The target is a SLOG family protein from Enterobacteriaceae.

Target sequence: MARWKISEPYRVGVSGSRYWDDYPLFEKRMNQMLHNLPHDKVHLIAGGARSGADLHVRRYAKDYGFKYTTFPADWDGPYRKGAGFRRNEWMGDVITHLVAFWDFKSPGTKHMIDIANREDKNIIVQVFRVFPQQTRQ

Starting minibinder (79 residues): MTFLEILEQYPEDKEFTEEEFIEKFKDYLKAVGASEEEITRLADILAAMVEDYMYGHDLEKVTAKEAREFVEALIEHVQ

Predicted structure:
């Protein structure tokens, strides 16, 4: 629902590996990506997860005063276990830019990048290679 | 025997890591003669569904019951 009300011309989706945790680097790369865009014309969009890049974008939006909307997967909806896959497709219908923080392994992040790179989307895509923290034991 | 039938042989609460589940799916596709290109394509879709779910729920493993539901979602997606 909220996705239908995003009127800003620069709709910047953020995606990334769930195990990556480096807010200073996230901040540096977002500032790099957004420096040419008028602040009041930018709306940040992410999946709303509680770790990784999704957590960083929430903090960044608050710290810098950007408008921010989450696109959570509807796990109780008609797509059931495919709801995250469908949420990524809906993000692809809305965003004008994708900033991805990818370890070159995460299949969910790869899926979002692949959507954004489709010829008919006309999305400006920036992928930053990141290195996840060690796997928890 | 189909992959859903293979998964049904496990107790519903049997847990798999993403890696274990996806490798089992790839092994099945090899056994039924799928091409390497098709194995990669289908496994990538399934892995993305699983990772999105685990990320959204802060999980590290999925159950055999959930694994069957992922395969059902994959089938619906690819027709």
């Amino acid at each position: 629902m909220a996705r239908w009300k995003i009127s800003e011309p620069y709709r910047v989706g953020v995606s990334g590996s769930r195990y990556w945790d480096d807010y200073p680097l996230f901040e540096k790369r977002m500032n790099q990506m957004l420096h040419n865009l008028p602040h009041d014309k930018v709306h940040l969009i992410a999946g709303g997860a509680r770790s990784g890049a999704d957590l960083h974008v929430r903090r960044y939006a608050k710290d810098y005063g950007f408008k921010y909307t989450t696109f959570p997967a509807d796990w109780d909806g008609p797509y059931r276990k495919g709801a995250g896959f469908r949420r990524n497709e809906w993000m692809g219908d809305v965003i004008t830019h994708l900033v991805a923080f990818w370890d070159f392994k995460s299949p969910g992040t790869k899926h979002m990048i692949d959507i954004a790179n489709r010829e008919d989307k006309n999305i400006i895509v920036q992928v930053f290679r990141v290195f996840p923290q060690q796997t928890r034991q | 025997m189909t992959f859903l039938e293979i998964l049904e042989q496990y107790p519903e609460d049997k847990e798999f890591t993403e890696e274990e589940f996806i490798e089992k799916f790839k092994d099945y596709l090899k056994a039924v003669g799928a091409s390497e290109e098709e194995i990669t394509r289908l496994a990538d879709i399934l892995a993305a569904m699983v990772e999105d779910y685990m990320y959204g729920h802060d999980l590290e493993k999925v159950t055999a019951k959930e694994a069957r539901e992922f395969v059902e979602a994959l089938i619906e997606h690819v027709q």

Binding was never measured; every structure and outcome described here is a computational prediction.

## Variant 1: Phe70→Met/Ala73→Glu

In the starting design, which served as the first template, Phe70 and Ala73 of helix 4 both rested against target Lys81. Replacing the pair was predicted to be very damaging. Met70 still touched Lys81, while Glu73 met target Tyr79 and Gly82 and formed a salt bridge with Arg86. These plausible contacts did not explain the loss, and neither substitution could be blamed alone.

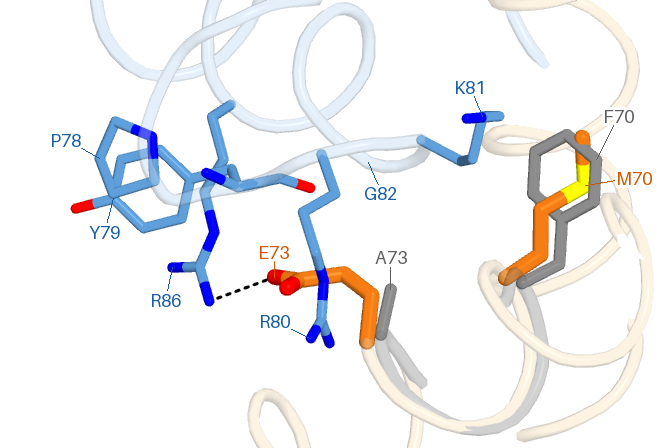
Phe70→Met/Ala73→Glu near target Tyr79, Lys81 and Arg86, with old side chains in gray, new ones in orange and target residues in blue. Each close-up shows one of several predicted models, with close polar atoms joined by dashes; the text follows the consensus of the predictions, so the two can differ.

## Variant 2: Glu51→Asp

Binder Glu51, in helix 3, lay against target Ser106 and Pro107 and hydrogen-bonded to Ser106 and the Gly108 backbone. Predicted affinity was higher with Asp, and this variant became the template. Both hydrogen bonds survived, while binder Ala48 reached target His111 and the backbone of binder Met54 bonded to target Arg18. A side chain one methylene shorter may have let the helix settle closer.

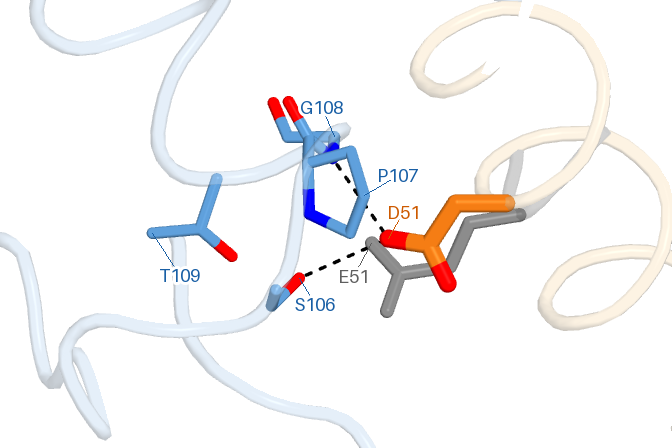
Glu51→Asp beside target Ser106, Pro107 and Gly108.

## Variant 3: Glu69→Trp

Glu69, in binder helix 4, made a salt bridge with target Lys81. Trp was computed to be highly unfavorable, and the binder could no longer be placed reliably. Losing the charge pair, adding a bulky ring, or both could have been responsible.

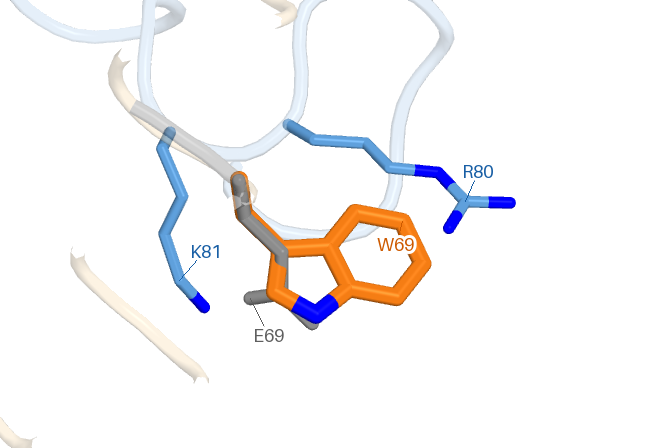
Glu69→Trp near target Arg80 and Lys81.

## Variant 4: Ala47→Val

The methyl group of binder Ala47, in helix 3, touched target Pro107. With Val, predicted affinity was much lower. No dependable arrangement of the complex emerged, but a β-branched side chain may have been too wide for this spot, and Val also suits a helix less well than Ala.

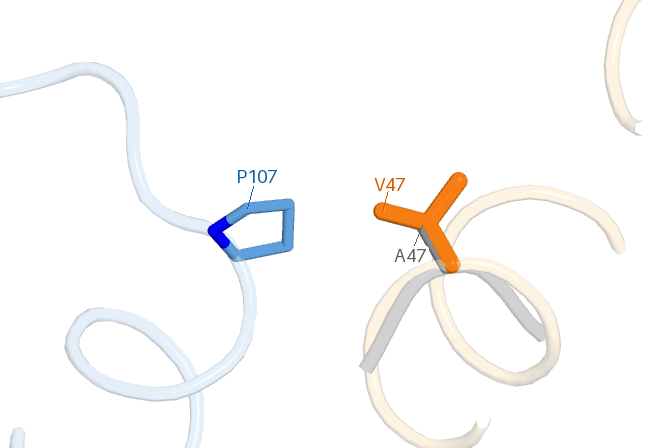
Ala47→Val beside target Pro107.

## Variant 5: Asp52→Ala

Binder Asp52, in helix 3, sat on target Gly84 and hydrogen-bonded to Asn88. Trimming it to Ala was predicted to be advantageous, and the substitution joined Asp51 in the template. Ala kept the Gly84 contact without the hydrogen bond. That bond may not have repaid the cost of stripping water from a carboxylate, whereas a methyl group fits easily against glycine.

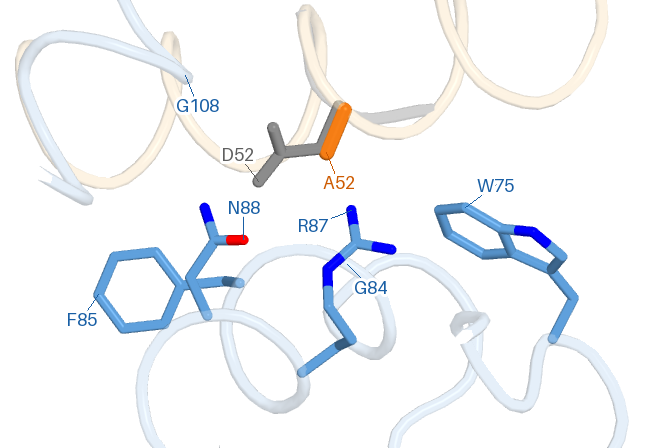
Asp52→Ala among target Gly84, Phe85 and Asn88.

## Variant 6: Glu18→Asn/Ala48→Leu

Binder Glu18, in helix 2, only grazed target Pro107, whereas Ala48, in helix 3, nestled against target Phe85 and His111. The double substitution was computed to be strongly unfavorable and left the binding geometry uncertain. Crowding by Leu was a reasonable suspicion, although this variant could not separate the two changes.

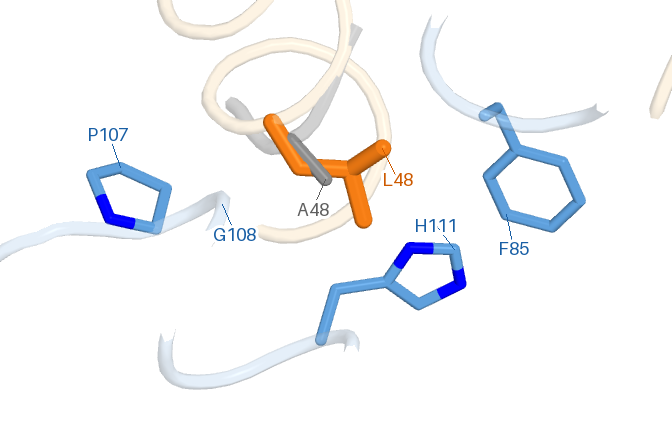
Ala48→Leu with target Phe85, Pro107 and His111.

## Variant 7: Ala47→Val/Glu69→Val

This pair altered binder Ala47, next to target Pro107, and binder Glu69, the salt-bridge partner of target Lys81. Predicted affinity was far lower, with no trustworthy complex to inspect. Val47 had been damaging alone, so the result said little about Val69, though it too removed the charge facing Lys81.

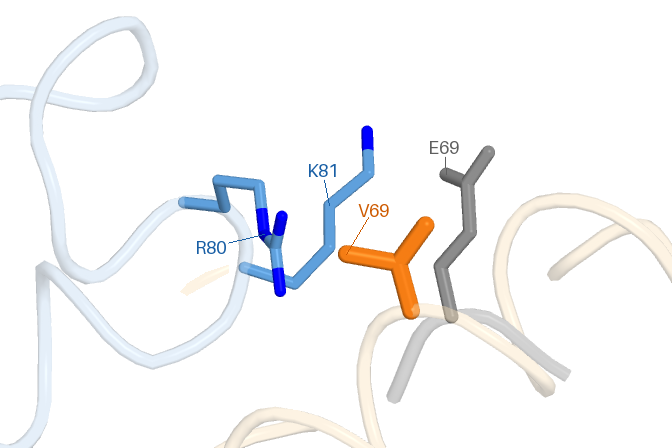
Glu69→Val near target Arg80 and Lys81.

## Variant 8: Arg68→Lys

Arg68, in binder helix 4, had no consistent contact with the target. Lys was predicted to be tolerated, but it brought no gain and was not kept. It preserved the charge and likewise stayed clear of the interface. A hydrogen bond from binder His77 to target Arg86 disappeared at no evident cost.

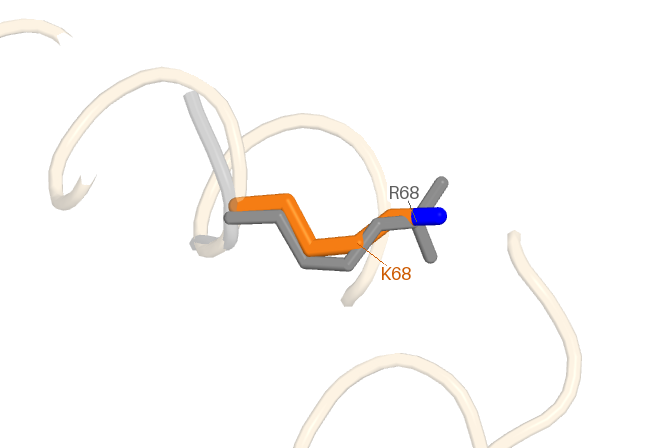
Arg68→Lys, with no target residue near enough to show.

## Variant 9: His77→Ile

Binder His77, in helix 4, leaned on target Phe85 and hydrogen-bonded to Arg86. Predicted affinity was essentially unchanged with Ile, and the template retained His. Ile kept only the Phe85 contact, suggesting that nonpolar surface was enough here.

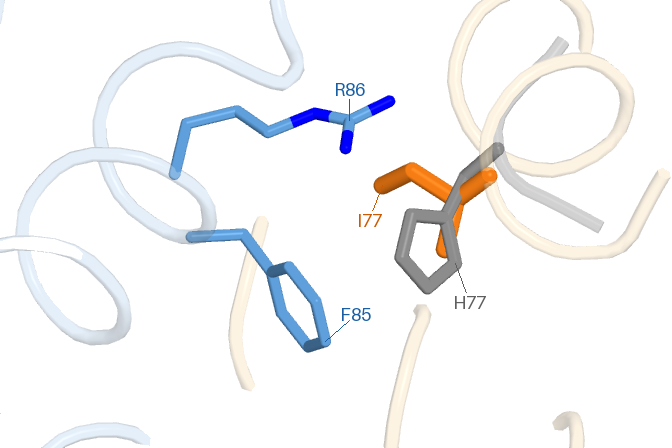
His77→Ile beside target Phe85 and Arg86.

## Variant 10: Glu60→Asp

From a binder loop, Glu60 formed a salt bridge with target Arg18 and both touched and hydrogen-bonded to Tyr19. Asp was computed to be neutral and was not adopted. It gave up the packing against Tyr19 but kept both polar interactions, so the carboxylate probably mattered more than the length of its linker.

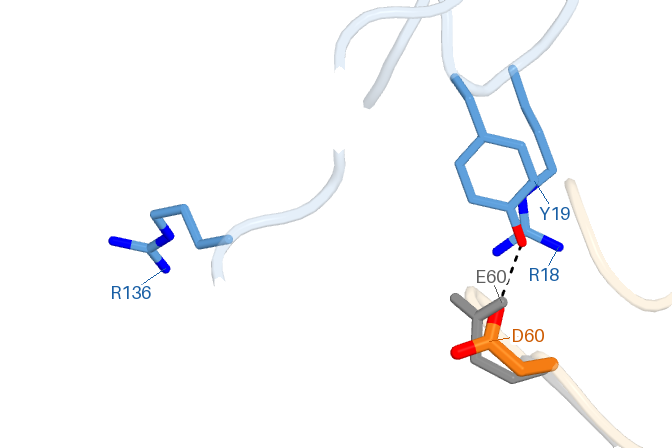
Glu60→Asp near target Arg18 and Tyr19.

## Variant 11: Tyr55→Gln

Binder Tyr55, in helix 3, spread across target Arg18, Ala49, Ser51 and Asp54 and hydrogen-bonded to the Ser51 backbone. Gln was predicted to be tolerated, though Tyr stayed in the template. Only the Arg18 and Ala49 contacts remained. The contacts did not explain why so much could be shed so cheaply; a well-connected residue need not be essential.

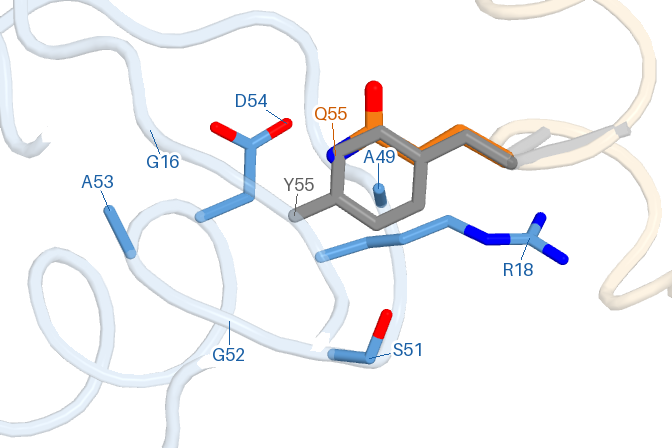
Tyr55→Gln among target Arg18, Ala49, Ser51 and Asp54.

## Variant 12: Tyr53→Gln

Binder Tyr53, also in helix 3, lay against target Trp75 and Lys81. Here Gln made predicted affinity much lower. It touched both partners and even added a hydrogen bond to Lys81, but target Arg18 exchanged its salt bridge with binder Asp58 for ones with binder Glu18 and Asp51. The aromatic ring probably supplied a broad packing surface that an amide could not replace.

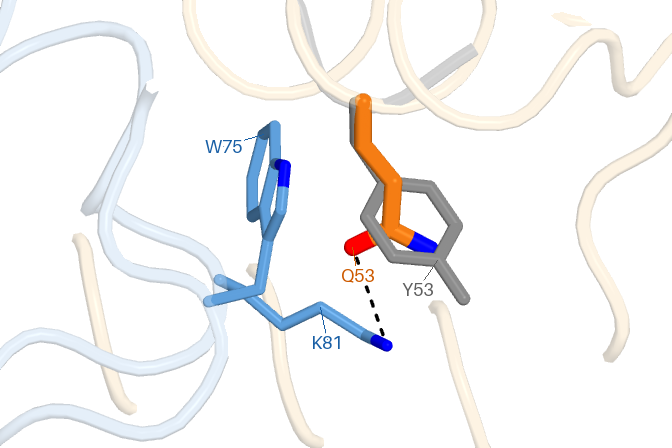
Tyr53→Gln beside target Trp75 and Lys81.

## Variant 13: Asp51→Pro

In the template, Asp51 touched target Pro107 and hydrogen-bonded to Ser106 and the Gly108 backbone. Pro was predicted to be severely damaging, and the binder's placement became unreliable. Its side chain cannot make those bonds, and its lack of a backbone NH probably disturbed helix 3 as well.

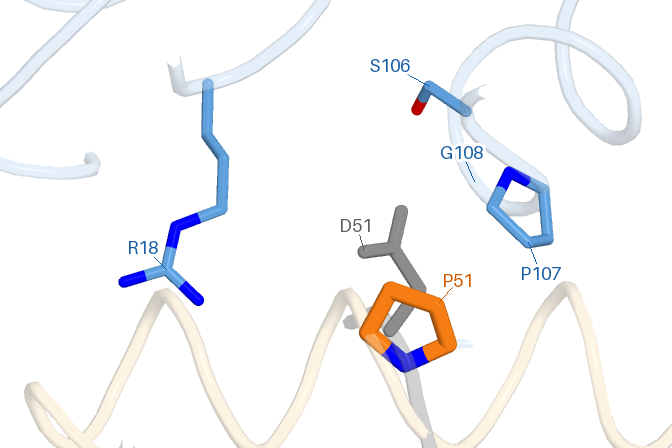
Asp51→Pro, overlaid on the template's pose, near target Ser106, Pro107 and Gly108.

## Variant 14: Asp51→Glu/Glu66→Lys

Binder Asp51, facing target Ser106 to Gly108, reverted to Glu, while Glu66, which touched target Lys81 from binder helix 4, became Lys. The combination was computed to be very unfavorable and yielded no convincing complex. It undid an earlier gain and put a positive charge near Lys81, and both changes may have contributed.

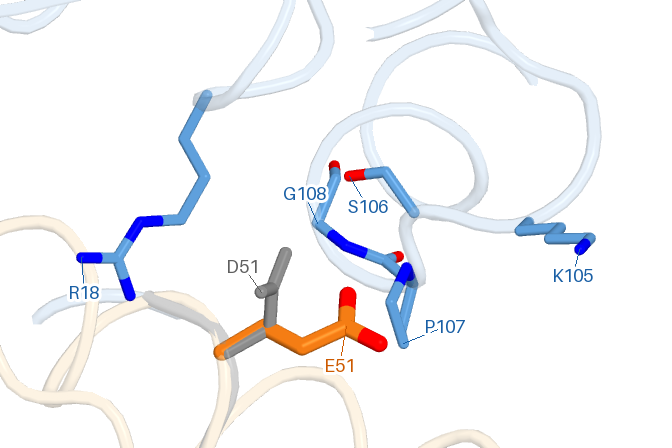
Asp51→Glu, overlaid on the template's pose, near target Arg18, Ser106 and Pro107.

## Variant 15: Phe70→Leu

Binder Phe70 was another of the helix 4 residues resting on target Lys81. Leu left predicted affinity about level and was not carried forward. It maintained that contact, although binder Ala73 lost its own. An aromatic ring therefore seemed unnecessary at position 70.

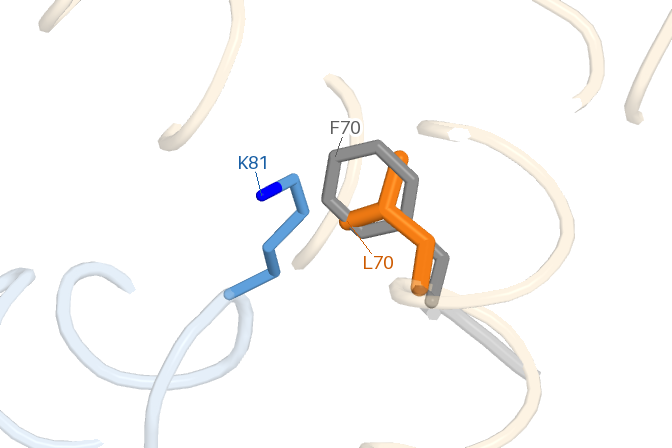
Phe70→Leu beside target Lys81.

## Variant 16: Glu66→Arg

Binder Glu66, adjacent to target Lys81, was now changed alone. Arg was predicted to be highly damaging, with no reliable binding geometry. Repulsion from Lys81 would account for this result and would also fit the earlier variant containing Lys66.

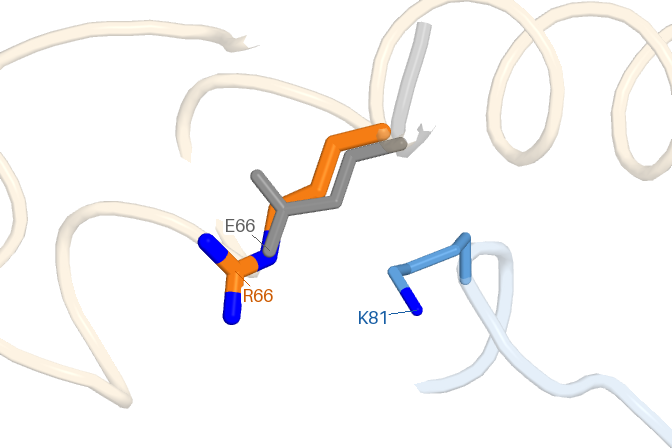
Glu66→Arg beside target Lys81.

## Variant 17: Ala48→Leu

Binder Ala48, in contact with target Phe85 and His111, became Leu with no accompanying substitution. Predicted affinity was sharply lower. Leu touched both residues and Pro107 too, but binder Ile45 and Met49 lost contact with Phe85, and binder Asp44 lost a salt bridge to target Lys110. The longer side chain may have propped the helix away from the surface.

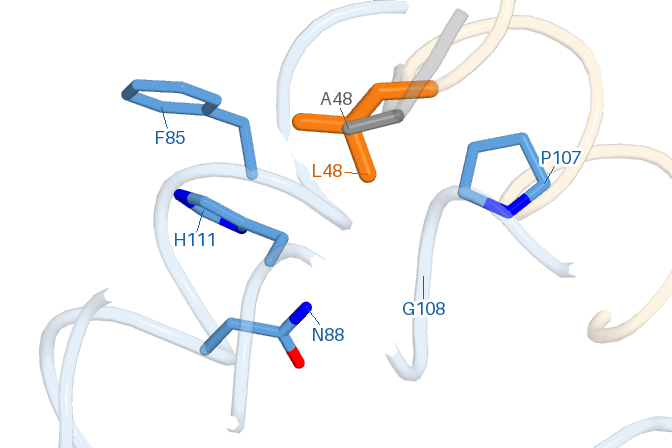
Ala48→Leu among target Phe85, Asn88, Pro107 and His111.

## Variant 18: Ala48→Val/Gly56→Asp

In binder helix 3, Ala48 touched target Phe85 and His111, while Gly56 had no lasting target contact. Changing both was computed to be favorable, and the pair entered the template. Val48 added a contact with target Pro107, and Asp56 lay against target Trp75, hydrogen-bonded to it and formed a salt bridge with Arg87. Binder Met49 lost contact with Phe85, and binder Asp51 lost its bond to target Ser106. Val may have filled a space that Leu overfilled, and Asp supplied new polar interactions, but their shares of the gain could not be separated.

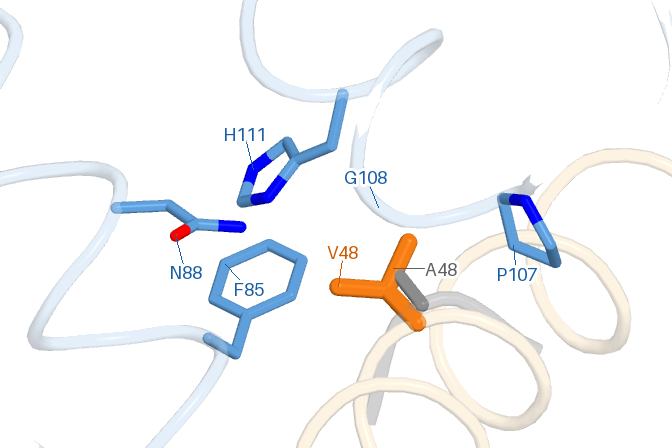
Ala48→Val among target Phe85, Pro107 and His111.

## What the predictions favored

The best design carried Ala48→Val/Glu51→Asp/Asp52→Ala/Gly56→Asp. Its predicted affinity was much higher than that of the starting design, and its interface was modelled with confidence.

Final sequence: MTFLEILEQYPEDKEFTEEEFIEKFKDYLKAVGASEEEITRLADILAVMVDAYMYDHDLEKVTAKEAREFVEALIEHVQ

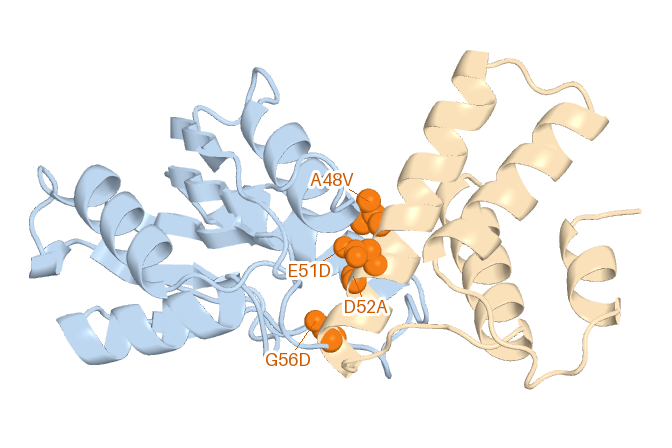
The final complex, with the target in pale blue, the binder in pale orange and the side chains that differ from the start as orange spheres.

Binder helix 3 carried most of the interface. Where it crossed target Gly84, Phe85 and Pro107, the predictions favored compact side chains: Ala at 47 and 52, Asp over Glu at 51, and Ala or Val at 48, with Val tested only alongside Asp56. Farther along, they favored aromatic Tyr53 against target Trp75 and Lys81, and the best design paired Asp56 with target Arg87.

Outside that helix, the predictions favored keeping acids near the target's basic residues: binder Glu66 and Glu69 beside Lys81, and either Glu or Asp at binder position 60 beside Arg18. Binder positions 55, 68, 70 and 77 each accepted a replacement without gain. The changes to avoid were Val at 47, Leu at 48, Pro at 51, loss of the ring at 53, a positive charge at 66, a bulky uncharged residue at 69, and the Met70/Glu73 pair. Extra contacts alone were a poor guide, since fitting size and charge appeared to count for more.